# Antibody Fv edits against a Streptomyces DUF222 domain-containing protein

Target, the DUF222 domain-containing protein (possibly just one domain of it): MNGRVTHTVMDDELAGLLEDLDGLSWVPGVDLILAGIREAATAATDGRLDTDTTSTLLSAIANPHGPDLTAALAHLAQHLTSTQNRALDQLDPHTAKKVAELGERHAHDTALYAPKDGPNEAAGLIYPST

Starting Fv, with heavy (HC) and light (LC) chains each numbered sequentially: VH: DVQLQESGPSLVKPSQTLSLTCSVTGDPTRMKLLSWIRKFPGNRLEYMGYVLGRNIIVYNPSLKSRISITRDTSKNQYYLDLNSVTTEDTATYYCANWLRGYWGQGTLVTVSA VL: DIVLTQSPATLSVTPGNSVSLSCRASQSVRDLLHWYQQKSHESPRLLIKFASESMSGIPSRFSGSGSGTDFTLSINSVETEDFGMYFCQQSGGPNHTFGGGTKLEIK

The two are predicted to dock like this:
């Protein structure tokens, strides 16, 4: 009976992704990231967002004109591939350099080329400027 | 409805490789997480490992030297290989997506000379 | 590995009464603790995930509580269909270990 909570109205694809990723909740940080996604999704279905906070949340996720979570996650991947991650201290220098270059490329490409226009336009339609 | 079904031999000789297949049907969300769990005589459950997508694989450390879990995305099938079995590997083997609550019906595998 | 200790090993109850089943972890698993029911010749059935979130279709007489290392599955007004094995499982480490189980049987 207890499965009728607002989670059942969450988009099926989103629910499936979160359920799959829950298998990694033992990895530091993953559980908290997933919890943040669930909070935003349930706030929407529970009526705890309005047009202002919905528009703001869309921009926080994907913003072609400023900082967003898309870029933040891409730069987290760069951080994990860098010398700041002590797990990589035992890699030989050639491998470490290639790993760092892959992370740098991912962060730069994602920040520059990730498609963000859809959420940005939707945010403007939901809460038009005065 | 999501359905999971284990298939493979019911009898395997010691020192051989136990190979099982899990077939997934009726899954509109295309779940990516699949685990293998076994139940020994005496009601003890043991988590064996899981695969997420194609490239994230986590094994029970006690099995790591002789276990392989793989996925065929085109057939929506998952495979368990357990090498160098002994009679202590006799168990009912399940495939499952444990957090979604989907379990196969289980297949009893007996390891005997 | 994180060890889960379930107690009691066997719990005898008269239908209509309420019971509590214990699961203790050897280290904190936060709320990453899940409860299963398994009846003879059946696959495990997930009842509660994340310590207290009931699965769809599970009778409301089942509830879970706890966090960290101490967890409880409560069954209010036990029915005859509830008899069987109950297992806890944790996903707070890479090896998602199970407890040894509690057998719920008719008194």
């Amino acid at each position: 009976m207890n499965g009728r909570v607002t989670h059942t109205v969450m988009d099926d694809e989103l629910a499936g992704l979160l359920e799959d990723l829950d298998g990694l909740s033992w990895v530091p940080g993953v559980d908290l990231i997933l919890a943040g996604i669930r909070e935003a999704a349930t706030a929407a279905t529970d009526g705890r967002l309005d047009t202002d906070t919905t528009s703001t949340l869309l921009s926080a996720i994907a913003n072609p004109h400023g900082p967003d979570l898309t870029a933040a996650l891409a730069h987290l991947a760069q951080h994990l591939t860098s010398t700041q991650n002590r797990a990589l201290d035992q890699l030989d220098p050639h491998t470490a350099k290639k790993v760092a270059e892959l992370g740098e490329r991912h962060a730069h490409d994602t920040a520059l080329y990730a498609p963000k226009d859809g959420p940005n336009e939707a945010a403007g339609l939901i809460y038009p400027s005065t | 409805d999501v359905q999971l079904q284990e298939s493979g031999p019911s009898l395997v000789k010691p020192s051989q490789t136990l190979s099982l297949t899990c077939s997934v049907t009726g899954d509109p969300t295309r779940m990516k997480l699949l685990s293998w769990i076994r139940k020994f005589p005496g009601n003890r459950l043991e988590y064996m490992g899981y695969v997420l997508g194609r490239n994230i694989i986590v094994y029970n450390p006690s099995l790591k030297s002789r276990i392989s879990i793989t996925r065929d995305t085109s057939k929506n099938q998952y495979y368990l290989d357990l090498n160098s079995v002994t009679t202590e590997d006799t168990a009912t083997y399940y495939c499952a997506n444990w957090l979604r609550g989907y379990w196969g019906q289980g297949t009893l595998v007996t390891v005997s000379a | 590995d994180i060890v889960l200790t379930q107690s009691p090993a066997t719990l005898s109850v008269t239908p209509g009464n309420s019971v509590s089943l214990s699961c203790r972890a050897s280290q904190s698993v936060r709320d990453l603790l899940h409860w299963y029911q398994q009846k003879s010749h059946e696959s495990p059935r997930l009842l509660i995930k994340f310590a207290s979130e009931s699965m769809s279709g599970i009778p409301s007489r089942f509830s879970g509580s706890g966090s960290g290392t101490d967890f409880t599955l409560s069954i209010n007004s036990v029915e005859t269909e509830d008899f069987g094995m109950y297992f806890c499982q944790q996903s707070g480490g890479p090896n998602h270990t199970f407890g040894g189980g509690t057998k719920l049987e008719i008194k």

All structures here were predicted, and every binding outcome was inferred from them rather than measured.

## CDR-H2, CDR-H3 and CDR-L3

Trial 1 combined HC L52H and HC R100I, and predicted binding dropped sharply from that of the starting design, the initial reference. HC L52 in CDR-H2 had rested against target D20 and L24. HC R100 in CDR-H3 had formed salt bridges with target E19 and D20 and hydrogen-bonded to the G16 backbone. Isoleucine can do neither with its side chain, and histidine is more polar than leucine. The variant could not be placed reliably, and either edit could be responsible.

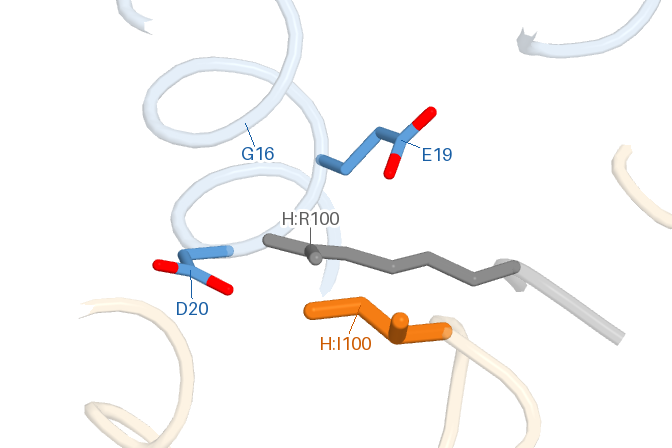
HC R100I near target G16, E19 and D20, with the old side chain gray, the new one orange and target residues blue. These views use one predicted model apiece and draw its polar contacts as dashes; the discussion ignores those that don't recur across predictions.

Trial 2, LC G92Q, was predicted to be unfavorable. Both residues only grazed target W26 from CDR-L3, so the contacts offered no explanation. The loop may depend on glycine's backbone freedom.

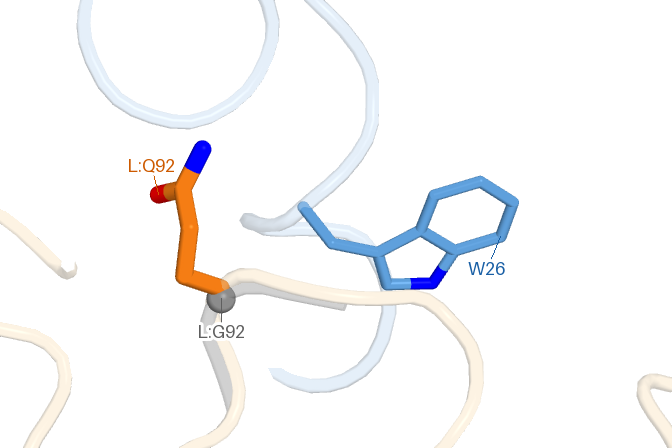
LC G92Q beside target W26.

In trial 3, HC T29G, HC L52G and LC S56N appeared to leave the modelled binder far worse at binding, with no dependable placement. Neither HC T29 nor LC S56 had touched the target consistently. Removing the leucine that covered target D20 and L24 was the likeliest cause, although extra glycines could also loosen the loops.

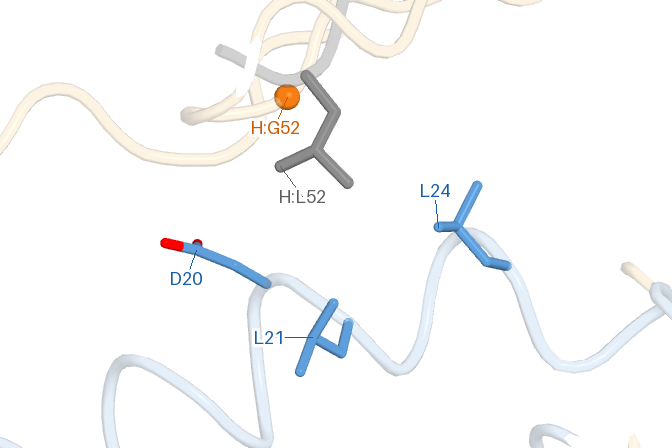
HC L52G, laid onto the earlier design's pose, with target D20, L21 and L24.

Swapped into the reference in trial 4, HC L99V, HC R100D and LC S56Q severely impaired predicted binding. The complex became too uncertain to read. Aspartate presumably faced repulsion from target E19 and D20, which arginine had complemented, and valine may have shortened the reach of HC 99 toward target D22.

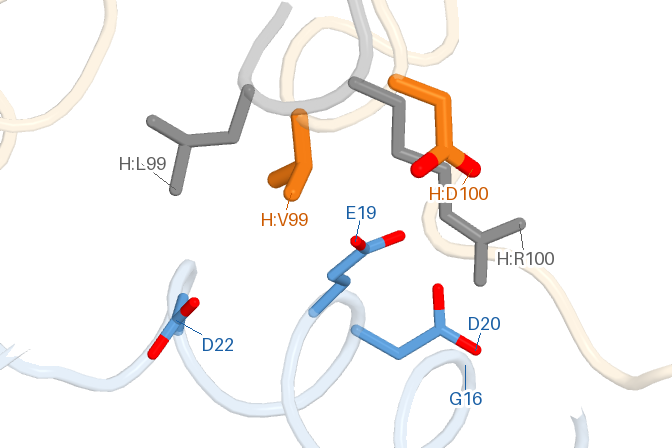
HC R100D and HC L99V near target G16, E19, D20 and D22.

With LC S91Q in trial 5, predicted binding rose. Serine had only brushed target W26, whereas the longer glutamine hydrogen-bonded to the backbone of target D22 and G23. Its amide suits exposed backbone, which probably explains the gain. HC W98 also settled against target G23, although HC K32 and LC R30 lost their packing against target D20 and D31, respectively. This became the reference.

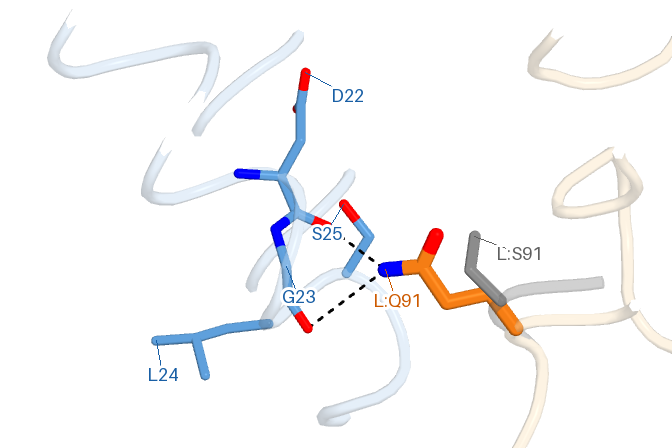
LC S91Q with target D22, G23, L24 and S25.

Trial 6 brought together HC K32R, HC R100Y and LC S52Y, an unfavorable set in the prediction. In CDR-H1, R32 kept the backbone hydrogen bond to target D20 and added salt bridges to target E13 and D20. HC Y100 merely leaned on target E19, giving up arginine's salt bridges and its bond to G16, while LC 52 stayed out of contact. Positive charge added elsewhere apparently did not make up for that loss.

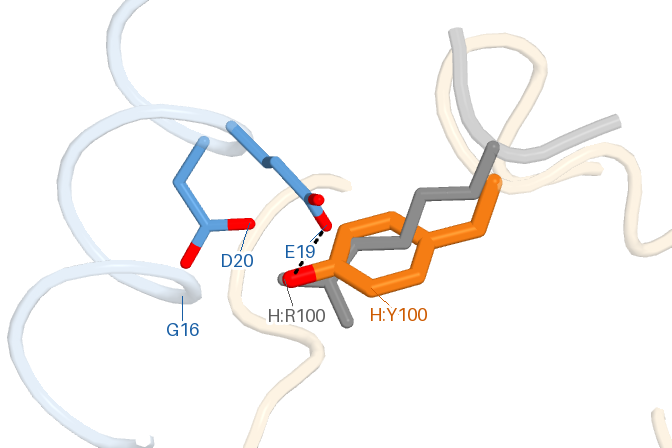
HC R100Y near target G16, E19 and D20.

In trial 7, HC V58I and LC G92F seemed to make the modelled binder much worse, leaving its position uncertain. HC V58 had lain against target W26, and LC G92 had skimmed the same residue. Larger side chains may have crowded the tryptophan or, as suspected in trial 2, CDR-L3 may have needed its glycine.

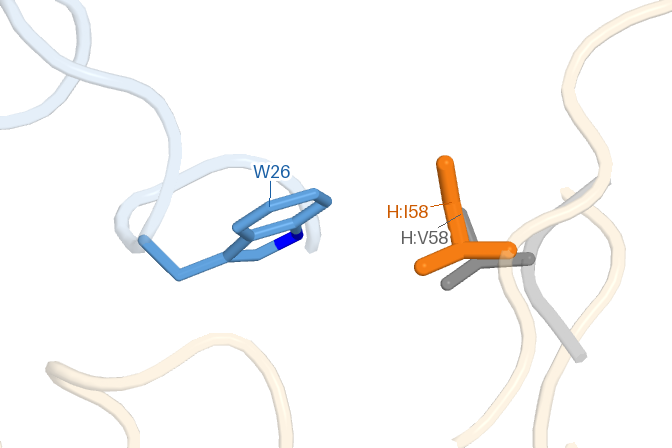
HC V58I beside target W26.

## The CDR1 loops and their neighbors

Introducing HC P28A and LC L32H in trial 8 boosted predicted binding. LC L32 in CDR-L1 had simply rested on target S25. Histidine kept that contact, hydrogen-bonded to both the side chain and backbone of S25, and reached target D31. LC Q91 also traded its bond to target G23 for one to S25. A polar ring plausibly suits this polar spot better than leucine, though HC P28A, which made no lasting contact, could have helped indirectly. Both edits entered the reference.

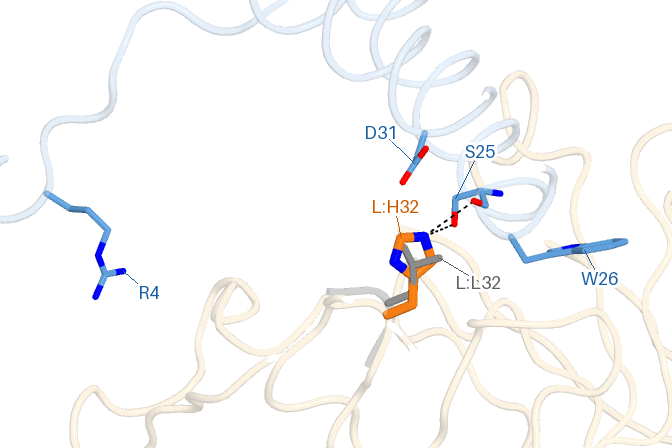
LC L32H with target R4, S25, W26 and D31.

Given HC K32W and HC L33F in trial 9, predicted binding fell. HC W32 kept the backbone bond to target D20 and added packing there, while HC F33 pressed against target D20 and G23, which leucine had only grazed. HC N97 gained a hydrogen bond to target D20, and HC R100 packed against target G16, but HC W98 lost contact with target G23. More contact did not mean a better prediction.

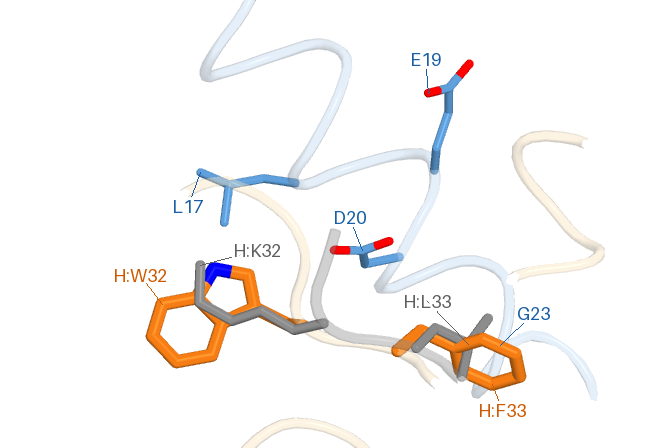
HC L33F and HC K32W near target L17, E19, D20 and G23.

Trial 10 tested HC L33F alone, and it was computed to be unfavorable. The ring again lay against target D20 and G23, and HC W98 again lost G23. LC R30 also lost its bond to the target S25 backbone. Phenylalanine may have been too bulky here, displacing a more useful contact.

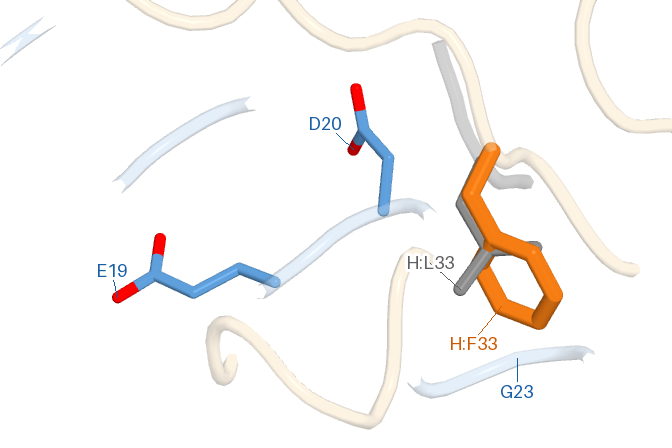
HC L33F with target E19, D20 and G23.

In trial 11, HC L33F, HC V58I and LC H96F appeared to leave the modelled binder worse off. HC F33 behaved as before. LC F96 made firmer contact with target W26 than histidine had, but HC I58 lost valine's contact with it. HC Y50 lost its bond to the target G23 backbone and its packing against L24, and HC W98 again left G23. With HC L33F already costly alone, the other edits could not be judged.

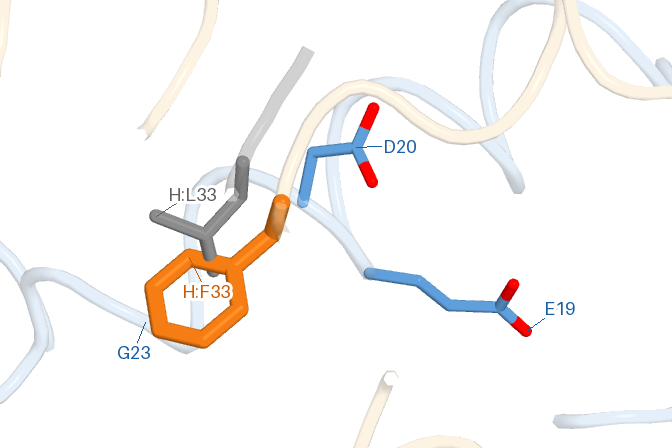
HC L33F alongside target E19, D20 and G23.

Putting HC L33F, LC M55L and the reversion LC Q91S into the reference in trial 12 impaired predicted binding. Serine lost glutamine's hydrogen bonds to target D22 and S25, and LC H32 lost its bond to the S25 backbone. HC F33 again met target D20 and G23 as HC W98 withdrew, and LC 55 stayed out of contact. The result fitted trials 5 and 10 without separating their effects.

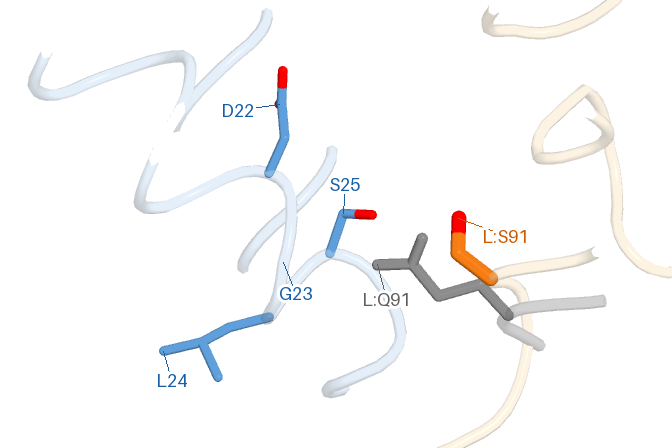
LC Q91S with target D22, G23, L24 and S25.

## Around the target's acidic residues

With HC R30Y and HC I56A in trial 13, predicted binding dropped steeply, and no trustworthy complex emerged. In the reference, HC R30 had touched target D12 and E13 and formed a salt bridge with E13, while HC I56 had covered target L24. Tyrosine removed the charge and alanine most of the hydrophobic contact surface, so either could have mattered.

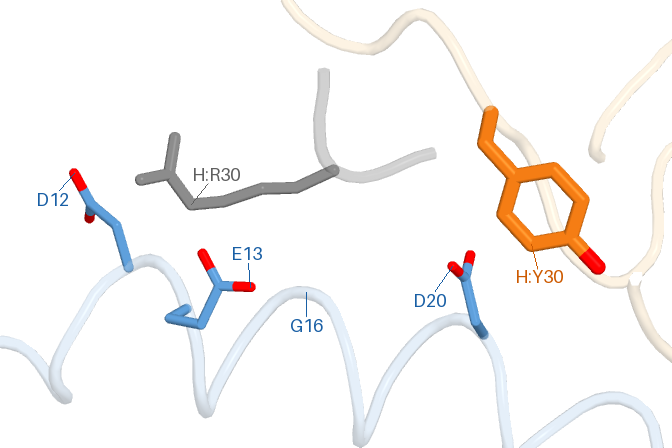
HC R30Y, laid onto the earlier design's pose, with target D12, E13, G16 and D20.

Trial 14, LC F50Y in CDR-L2, came out unfavorable in the model. Phenylalanine had sat against target D22, but tyrosine only brushed D22 and S25, and HC W98 lost target G23. The added hydroxyl found no hydrogen bond to the target and may have nudged the ring away.

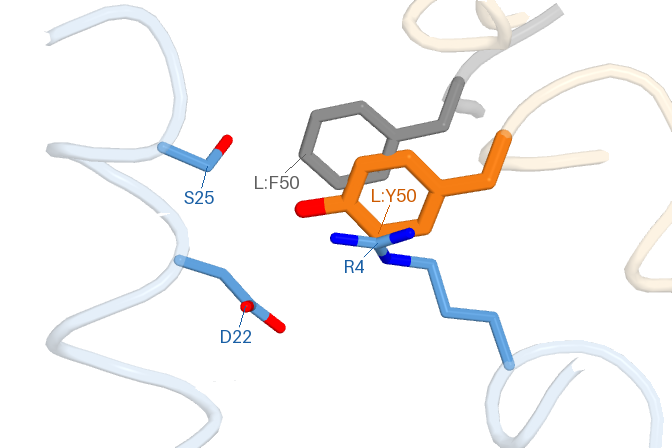
LC F50Y near target R4, D22 and S25.

In trial 15, HC R30S, HC L52N and HC L99R seemed to leave the modelled binder far worse, with no reliable placement. The edits removed the charge facing target E13, the leucine over target D20 and L24, and the leucine against target D22. Arginine might look like a natural partner for D22, but any benefit was hidden here, and it may not have fitted.

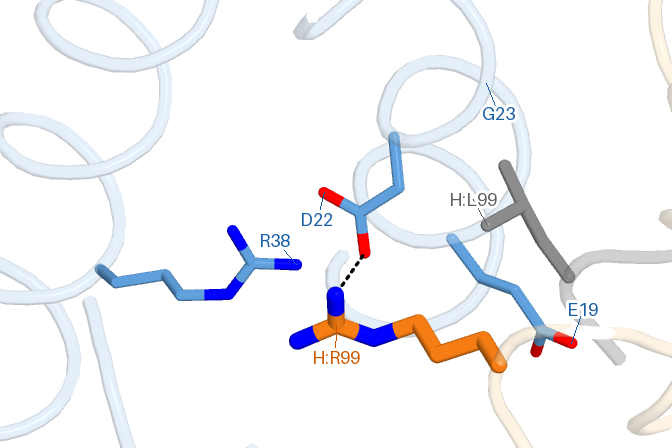
HC L99R near target E19, D22, G23 and R38.

Swapped in for trial 16, HC K32W, HC R54E and LC E53Q boosted predicted binding, giving a new reference. As in trial 9, HC W32 added packing against target D20, HC N97 bonded to D20, and HC R100 packed against target G16. This time HC W98 stayed on target G23.

Neither HC 54 nor LC 53 made lasting target contact. However, framework residue LC K49 gained a salt bridge to target E19, perhaps freed by the loss of nearby LC E53's charge. HC R100 lost its own bridge to E19, and HC R30 lost its bridge to target E13. No single edit could be credited.

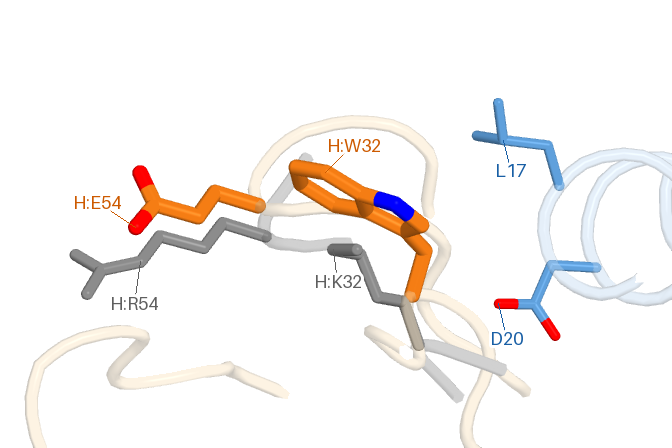
HC K32W and HC R54E with target L17 and D20.

## The whole interface

The trial 16 design was the best overall, with a confidently modelled interface and far better predicted binding than the start. It carried HC P28A, K32W and R54E, plus LC L32H, E53Q and S91Q.

Final sequence: VH: DVQLQESGPSLVKPSQTLSLTCSVTGDATRMWLLSWIRKFPGNRLEYMGYVLGENIIVYNPSLKSRISITRDTSKNQYYLDLNSVTTEDTATYYCANWLRGYWGQGTLVTVSA VL: DIVLTQSPATLSVTPGNSVSLSCRASQSVRDHLHWYQQKSHESPRLLIKFASQSMSGIPSRFSGSGSGTDFTLSINSVETEDFGMYFCQQQGGPNHTFGGGTKLEIK

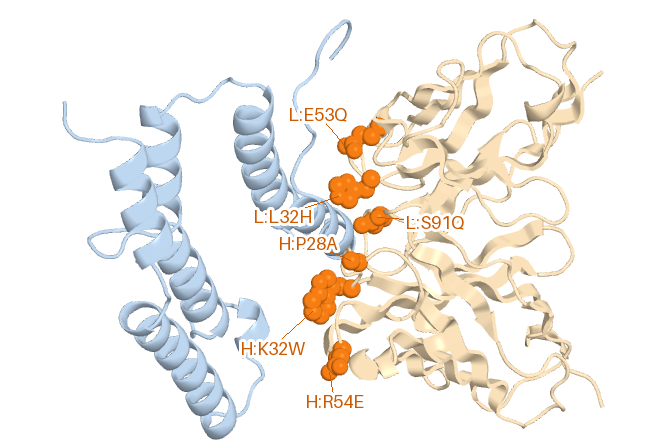
The final complex, with the target pale blue, the binder pale orange and side chains that differ from the start as orange spheres.

The predictions favored a binder that met target E19 and D20 with positive charge, supplied by HC R100 and LC K49, with HC W32 and N97 also engaging D20. Around target D22, G23 and L24, they favored close packing from HC L52, I56, W98 and L99 and LC F50. Target S25 and the nearby backbone suited hydrogen-bonding side chains, with LC Q91 the best isolated example and LC H32 a likely partner. HC Y50, HC V58 and LC P94 held target W26, while LC R30 paired with target D31.

The single edits argued against phenylalanine at HC 33, tyrosine at LC 50 and glutamine at LC 92. Every variant that replaced HC L52 or R100 also fared worse, though always alongside other edits. The predictions therefore favored keeping those residues, preserving the fit of HC W98 against target G23, and adding hydrogen bonds where the target left polar groups within reach.